Client: What surface of the target does this antibody cover?

Consultant: It is a strongly charged surface of the NUDIX domain-containing protein from Pseudohoeflea. One side is a helix rich in glutamate, with an acidic loop nearby. The other is a loop with a proline and an asparagine, beside strands that carry arginines and a tyrosine. The heavy chain covers mostly the acidic side, and the light chain the strands. Every structure here, and every verdict on whether a replacement helps or hurts binding, comes from computation, not from a laboratory measurement.

Client: These are the sequences I start from.
Target: MNTETPRAVSAIVRRGEHYLLVLRANPPARNMYAFPGGRVDPNEDAKTAAMRELAEETGIIATEARAYATYDLTADRQADEPHYHLTVFEVTEPGTVEPVAMDDAAALGWFRISETGKLSMPASMHACFAKLAAGRV
Starting antibody, heavy then light: VH: EVQLQESGPGLVQPSQSLSITCTVSGFSGKVHRDHWVRQSPGKGLEWLGVIYIKPYESYNAAFISRLSISKDNSKSQVFFKMNSLQTNDTAIYFCVRSDHRDYNLAYWGQGTLVTVSA VL: DVLMTQTPLSLPVSLGDQASISCRSSQTLLDYEGNTMLEWYLQKPGQSPKLLIYKLSNRYSGVPDRFSGSGSGTDFTLKISRVEAADLGVYYCFQNVHSPWTFGGGTKLEIK

Backbone model:
Amino acid sequence: MNTETPRAVSAIVRRGEHYLLVLRANPPARNMYAFPGGRVDPNEDAKTAAMRELAEETGIIATEARAYATYDLTADRQADEPHYHLTVFEVTEPGTVEPVAMDDAAALGWFRISETGKLSMPASMHACFAKLAAGRV
Amino acid sequence: EVQLQESGPGLVQPSQSLSITCTVSGFSGKVHRDHWVRQSPGKGLEWLGVIYIKPYESYNAAFISRLSISKDNSKSQVFFKMNSLQTNDTAIYFCVRSDHRDYNLAYWGQGTLVTVSA
Amino acid sequence: DVLMTQTPLSLPVSLGDQASISCRSSQTLLDYEGNTMLEWYLQKPGQSPKLLIYKLSNRYSGVPDRFSGSGSGTDFTLKISRVEAADLGVYYCFQNVHSPWTFGGGTKLEIK
């Protein structure tokens, strides 16, 4: 039986070999790096939510987004608790806006995949970068 | 001091459209979201929708077919338009601004009463 | 929609009393980060609602420490440790994790 699960989203911004990460200001991921992202709000599809969160956190206005991967953020939760899935989107954006840390982001950084192993990141971020690395052969 | 002030028509006939303008002053935050909330005797407080950084907006599904929210940042104005009003749309309509994702409804206007009567 | 049920509908008190207002949701309000997305608002007579508490227990700027929010699962409580005349009005709980975001029906705090 497929139970509707509230969704989380994030946005992969790539410029050359560098990926945009935000340093989170708030718990539970405080002081961890992640893609820009957040919740899907009322009557908002996941793609739109990813682009909106990117704009609010960084100022980048994407023109398109495509679903890239899905992760279960809450696999450890009890069966009677809400279970959330993260959908990660690759975005298309002009590359002309210098992003600025805004809203929930304490800082921004541009990282090559090879640099991400040293970063404090959630497990889903490490998994996502492993997938990105495999696909860039 | 942050102030929000709604300007609306007061009286609307059934089946007509409602337009309300919210003017914001004294706000200096970088990021904000602008909500609309109404309060009626029959339904209490109802969240209607929000506009984020343009062009992003989100609506309560019960209103999405007849409600649009827009804004003009250069004039510090937020606009509310709702079509096909009926008598049960009689309510006080509030514009509400939030400046942080941890809370939704921080700065409220005084509200404007809209009465829908034949 | 998530129902937010407040009890009591009316709470008569004497100044200086402790007051306790309940809110029950039809679903848990837990977000993907483990936050309980419950807010409390006070609407004084003739005024707009004002934010008191967000994320279950955090007081908004300027809110006195006699206000405290707590709860777990679907049961939430706002406590006022010593009621003052300025605290009279209608209290609303609000959830912002489930679509659409919804308010409770209100609890009127009034003098006996």
Which contacts matter at the outset?

Consultant: In the modelled complex, heavy Arg33 and Arg101 form salt bridges with target acids, including Glu56 and Glu53. Heavy Tyr52 hydrogen-bonds to target Asp41, and heavy Ser58 to the backbone of target Pro42. Light Tyr32 packs against target Arg39 and Tyr84, while light Trp101 lies on Asp41 and Pro42. This antibody is the first reference.

Client: In CDR-H2, take heavy lysine 54 to methionine. What happens?

Consultant: The mutant is less likely to bind, by the model, so the reference stays. Lysine makes only slight contact with target Ile61, and so does methionine. The pose shifts, though: heavy Val31 loses its packing on Met102, and heavy Tyr56 its packing on Thr48. Those losses may contribute, but the contacts at position 54 don't explain the result.

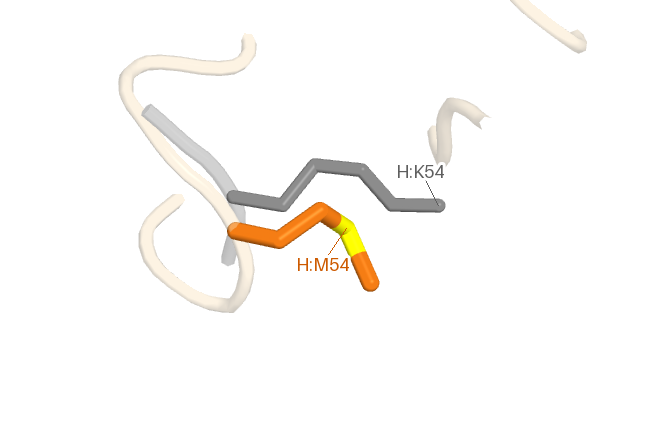
Heavy lysine 54 to methionine, old side chain gray and new one orange; target residues are blue in these close-ups, but none is near enough to be drawn here. Each close-up shows one of several predicted models, with close polar atoms joined by dashes; some don't hold up in repeat predictions, and the text doesn't count them.

Client: Now two replacements together in CDR-L3: light serine 99 to phenylalanine and light tryptophan 101 to arginine.

Consultant: By the model, this mutant is also less likely to bind, and neither replacement is kept. Phe99 still packs on target Pro42 and adds Asn43. Arg101 gives up the tryptophan's packing on Asp41 and Pro42 and sits near target Arg39, where two positive charges probably repel. The pair alone can't say which replacement does the harm.

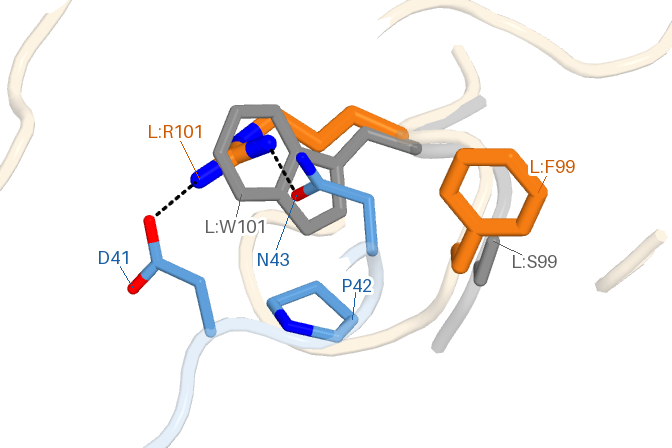
Light serine 99 to phenylalanine and light tryptophan 101 to arginine near target Asp41, Pro42 and Asn43, with the old antibody laid onto the new pose.

Client: What about heavy glutamate 57 to aspartate, in CDR-H2?

Consultant: It is far less likely to bind, by the model, and the reference stands. Glu57 has no lasting contact with the target, and the mutant yields no trustworthy complex to compare. The charge is unchanged and the side chain only shorter, so the contacts leave the size of this drop unexplained.

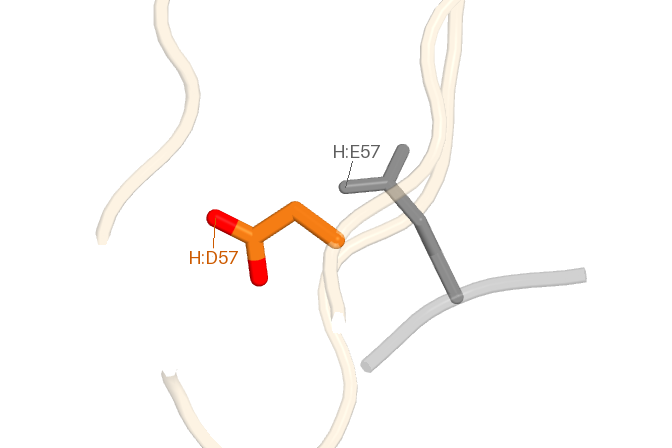
Heavy glutamate 57 to aspartate, with no target residue close enough to be drawn.

Client: Next, heavy serine 58 to valine, also in CDR-H2.

Consultant: The model makes this mutant far less likely to bind, so serine remains. Ser58 hydrogen-bonds through its side chain to the backbone of target Pro42. Valine has no polar group to replace that bond, which probably matters, although the mutant's pose is too uncertain to show what forms instead.

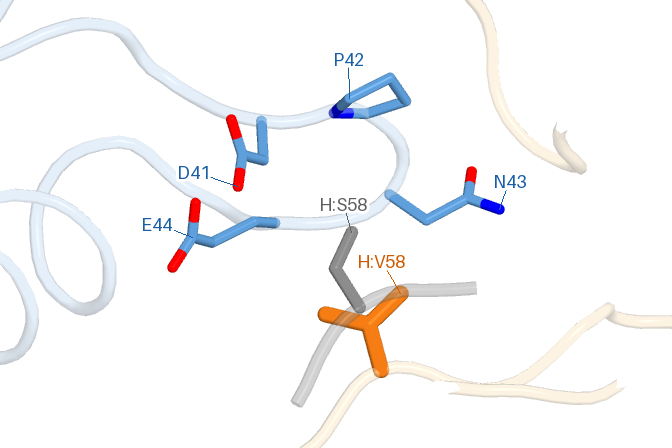
Heavy serine 58 to valine, beside target Asp41, Pro42, Asn43 and Glu44.

Client: And heavy tyrosine 52 to leucine?

Consultant: Less likely to bind, by the model; tyrosine stays in the reference. Tyr52 both packs on target Asp41, Arg52 and Glu56 and hydrogen-bonds to Asp41. Leu52 keeps the packing on Arg52 and Glu56 but loses Asp41 altogether. A likely reason is that leucine can't form the hydrogen bond.

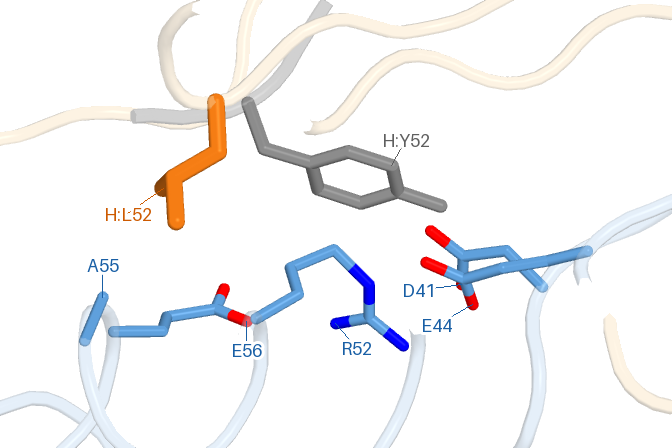
Heavy tyrosine 52 to leucine, with target Asp41, Arg52 and Glu56 among the residues drawn.

Client: Turn to CDR-H3, with heavy histidine 100 to arginine.

Consultant: This mutant is more likely to bind, by the model, and becomes the reference. His100 has no lasting contact with the target. Arg100 forms salt bridges with target Glu53, Glu56, Glu57, Asp103 and Asp104, and packs on several of them. A positive side chain plausibly suits so acidic a patch.

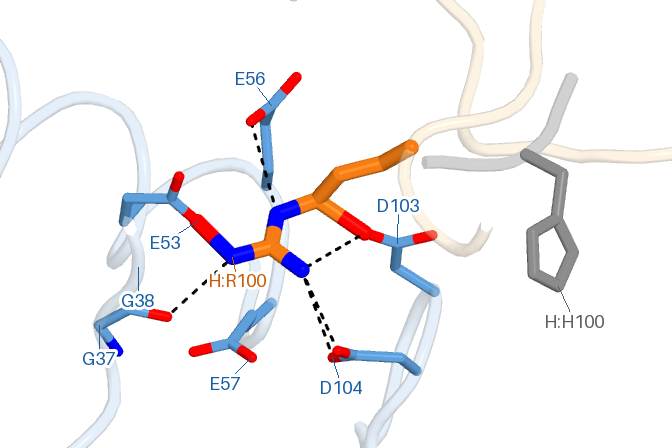
Heavy histidine 100 to arginine, facing target Glu53, Glu56, Glu57, Asp103 and Asp104.

Client: With Arg100 in place, try two light-chain replacements: tyrosine 32 to glutamine in CDR-L1 and valine 97 to glutamine in CDR-L3.

Consultant: Binding becomes less likely, by the model, so both are dropped. Tyr32 packs on target Ala8, Gly38, Arg39, Leu73 and Tyr84; Gln32 keeps only Tyr84 of these, adding Arg7 and hydrogen bonds to the backbone of Arg7 and His85. Val97 loses its packing on target Pro6, and Gln97 only grazes Pro42. Lost packing may outweigh the new polar contacts, but the two replacements can't be separated.

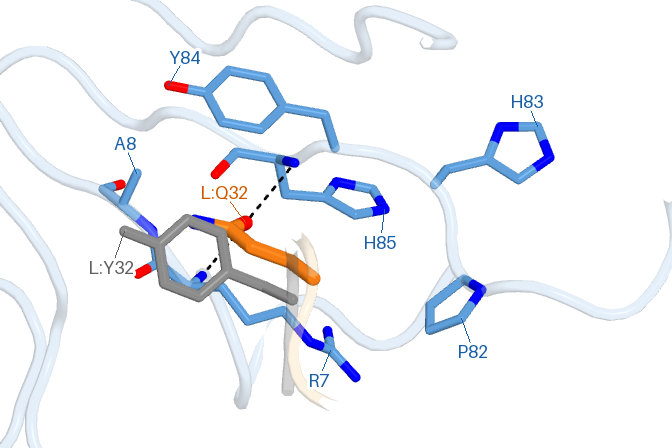
Light tyrosine 32 to glutamine near target Arg7, Ala8, Tyr84 and His85, with the old antibody laid onto the new pose.

Client: Another light-chain pair: glutamate 33 to aspartate in CDR-L1 and serine 99 to glutamine in CDR-L3.

Consultant: The model rates this mutant far less likely to bind, and the reference is unchanged. Beforehand, Glu33 packs on target Pro28 and Ser99 on Pro42. No dependable pose emerges afterwards, so nothing shows which replacement is responsible, or why.

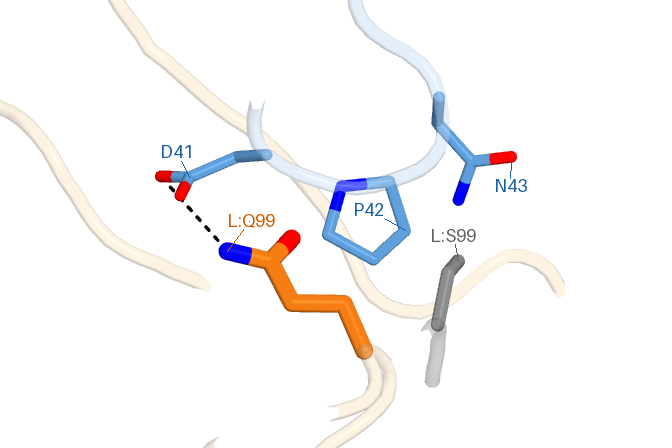
Light serine 99 to glutamine, near target Asp41, Pro42 and Asn43.

Client: Go back to heavy glutamate 57, this time to lysine.

Consultant: Its likelihood of binding is about the same, by the model, so the replacement isn't carried forward. Neither Glu57 nor Lys57 keeps a lasting contact with the target. Since reversing the charge changes little, the negative charge itself is probably not what matters here, and the trouble with aspartate remains unexplained.

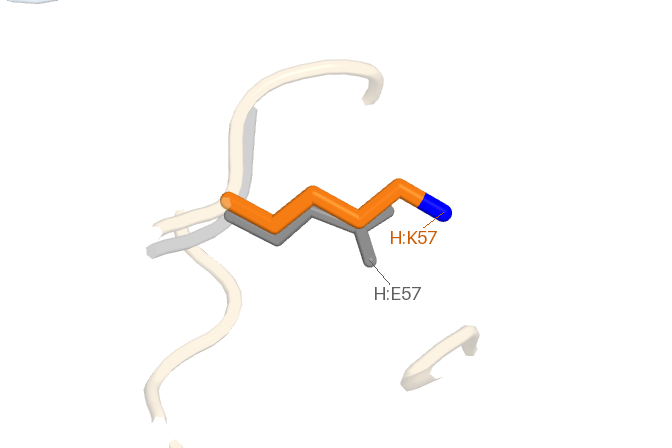
Heavy glutamate 57 to lysine, with no target residue close enough to be drawn.

Client: Can light tryptophan 101 to arginine be judged alone?

Consultant: Yes, and on its own it is less likely to bind, by the model; tryptophan stays. Arg101 gains a salt bridge with target Asp41 and still packs on Pro42, yet it again lies close to Arg39. Repulsion between those like charges may offset the gain.

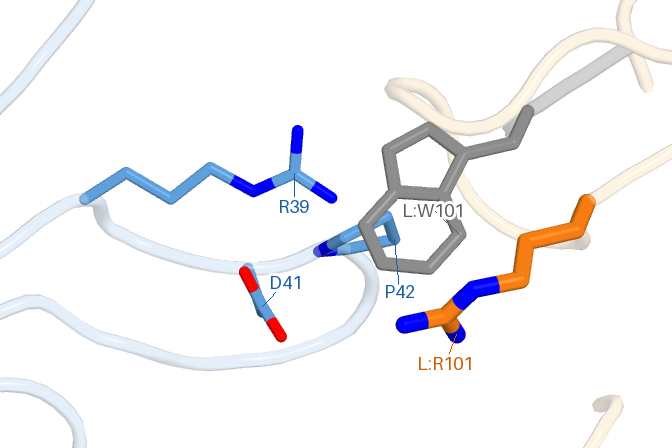
Light tryptophan 101 to arginine, among target Arg39, Asp41 and Pro42.

Client: Its neighbour, then: light proline 100 to asparagine.

Consultant: This one is more likely to bind, by the model, and joins Arg100 in the reference. Pro100 makes no lasting contact with the target, whereas Asn100 hydrogen-bonds to target Asn43. The polar side chain probably suits that polar partner.

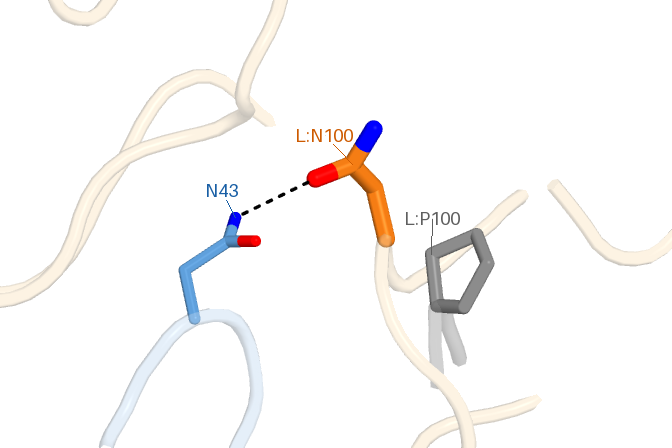
Light proline 100 to asparagine, next to target Asn43.

Client: In CDR-L1, how does light glycine 34 to glutamate do?

Consultant: The model sees no real change in the likelihood of binding, so glycine stays. Gly34 only brushes target Arg77, while Glu34 forms a salt bridge with it, as opposite charges can. The contacts don't show why that brings no predicted benefit.

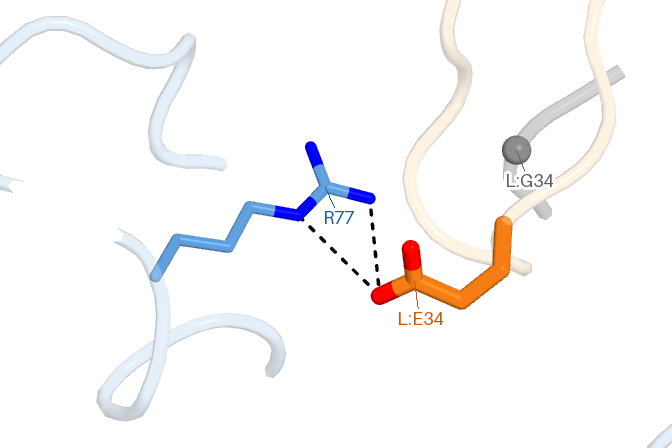
Light glycine 34 to glutamate, beside target Arg77.

Client: Now one replacement in each chain: heavy aspartate 99 to tyrosine in CDR-H3 and light tryptophan 101 to asparagine in CDR-L3.

Consultant: Together they are more likely to bind, by the model, and both enter the reference. Neither Asp99 nor Tyr99 has a lasting target contact. Asn101 keeps the packing on Pro42 but not on Asp41, and Arg100 loses its salt bridge with Asp104. The contacts don't explain the gain, and the credit can't be divided.

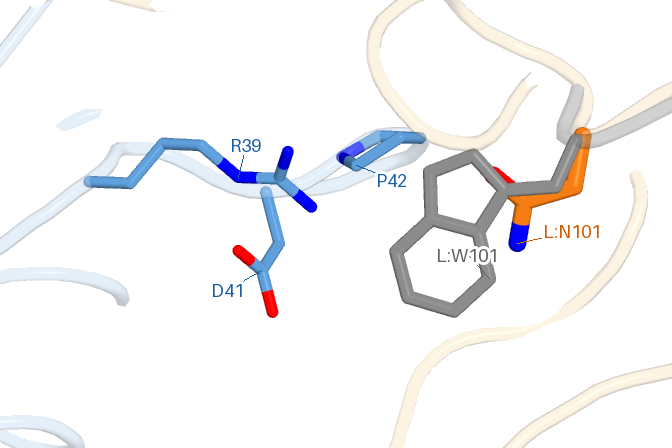
Light tryptophan 101 to asparagine, near target Arg39, Asp41 and Pro42.

Client: Two more in the heavy chain: aspartate 34 to serine in CDR-H1 and aspartate 102 to glutamate in CDR-H3.

Consultant: This mutant is about as likely to bind as the reference, by the model, and isn't adopted. None of these side chains, old or new, holds a lasting contact with the target, which fits a neutral result.

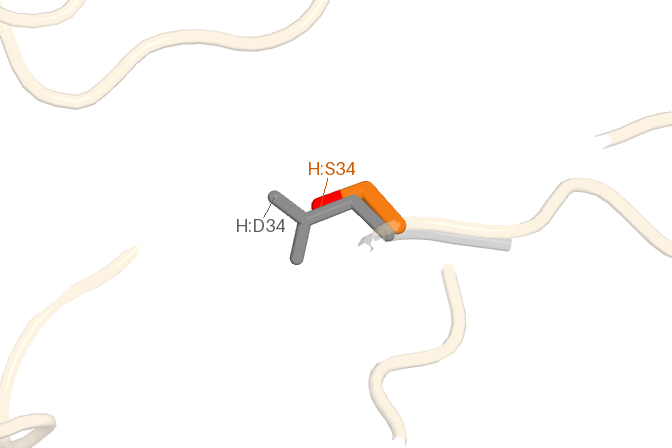
Heavy aspartate 34 to serine, with no target residue close enough to be drawn.

Client: Return to heavy tyrosine 52, now to tryptophan.

Consultant: Less likely to bind, by the model, so tyrosine is kept. Trp52 packs on target Asp41, Glu44 and Arg52, a broader contact than before, but the hydrogen bond to Asp41 is gone. As with leucine, that loss is a plausible cause.

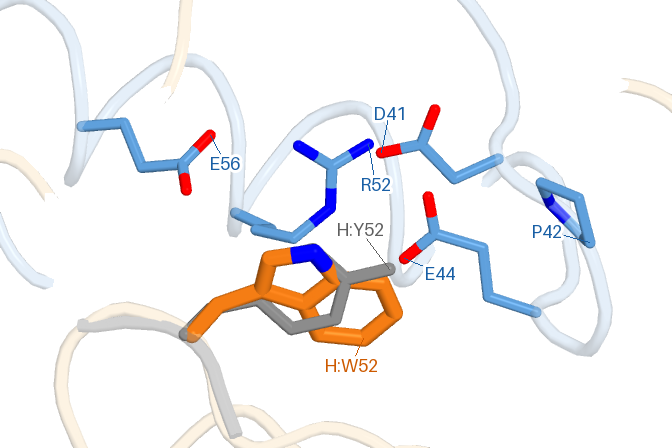
Heavy tyrosine 52 to tryptophan, with target Asp41, Glu44 and Arg52 among the residues drawn.

Client: And light asparagine 100 back to proline, in the current reference?

Consultant: The reversal is less likely to bind, by the model, and asparagine stays. Pro100 loses the hydrogen bond to target Asn43, and light Asn101 no longer packs on Pro42. This agrees with the earlier gain from asparagine.

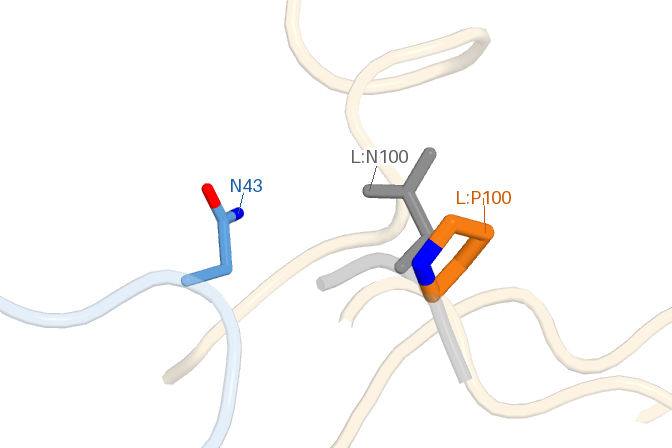
Light asparagine 100 to proline, next to target Asn43.

Client: Which design stands as the best overall?

Consultant: The last reference, with heavy Tyr99 and Arg100 and light Asn100 and Asn101. The model makes it far more likely to bind than the starting antibody.
Final antibody, heavy then light: VH: EVQLQESGPGLVQPSQSLSITCTVSGFSGKVHRDHWVRQSPGKGLEWLGVIYIKPYESYNAAFISRLSISKDNSKSQVFFKMNSLQTNDTAIYFCVRSYRRDYNLAYWGQGTLVTVSA VL: DVLMTQTPLSLPVSLGDQASISCRSSQTLLDYEGNTMLEWYLQKPGQSPKLLIYKLSNRYSGVPDRFSGSGSGTDFTLKISRVEAADLGVYYCFQNVHSNNTFGGGTKLEIK

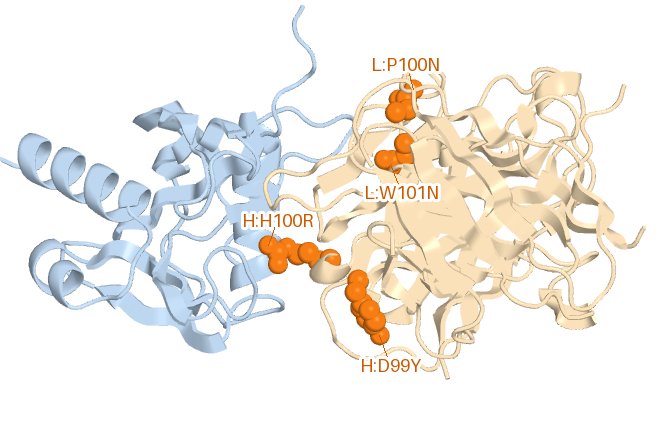
The whole final complex, target pale blue and antibody pale orange, with the side chains that differ from the start as orange spheres.

Client: So what does this target want from a binder?

Consultant: The predictions favor positive charge against the acidic patch of Glu53, Glu56, Glu57 and Asp103. Heavy Arg100 supplies it, and heavy Arg33, never varied here, adds salt bridges of its own. Around target Asp41 to Asn43 they favor polar side chains that can hydrogen-bond: heavy Tyr52, heavy Ser58 and light Asn100. Leucine or tryptophan at 52, valine at 58 and proline at light 100 all fare worse.

Near target Arg39, the predictions disfavor arginine at light 101. Asparagine is accepted there, though only tested alongside heavy Tyr99. Light Tyr32 appears worth keeping for its packing on the strands, as do light Glu33 and Ser99, but those positions were changed only in pairs, so the evidence is weaker.

Contacts aren't the whole story. At heavy 57 lysine is tolerated and aspartate strongly disfavored, and at heavy 54 lysine is preferred to methionine, all without a clear explanation at the interface.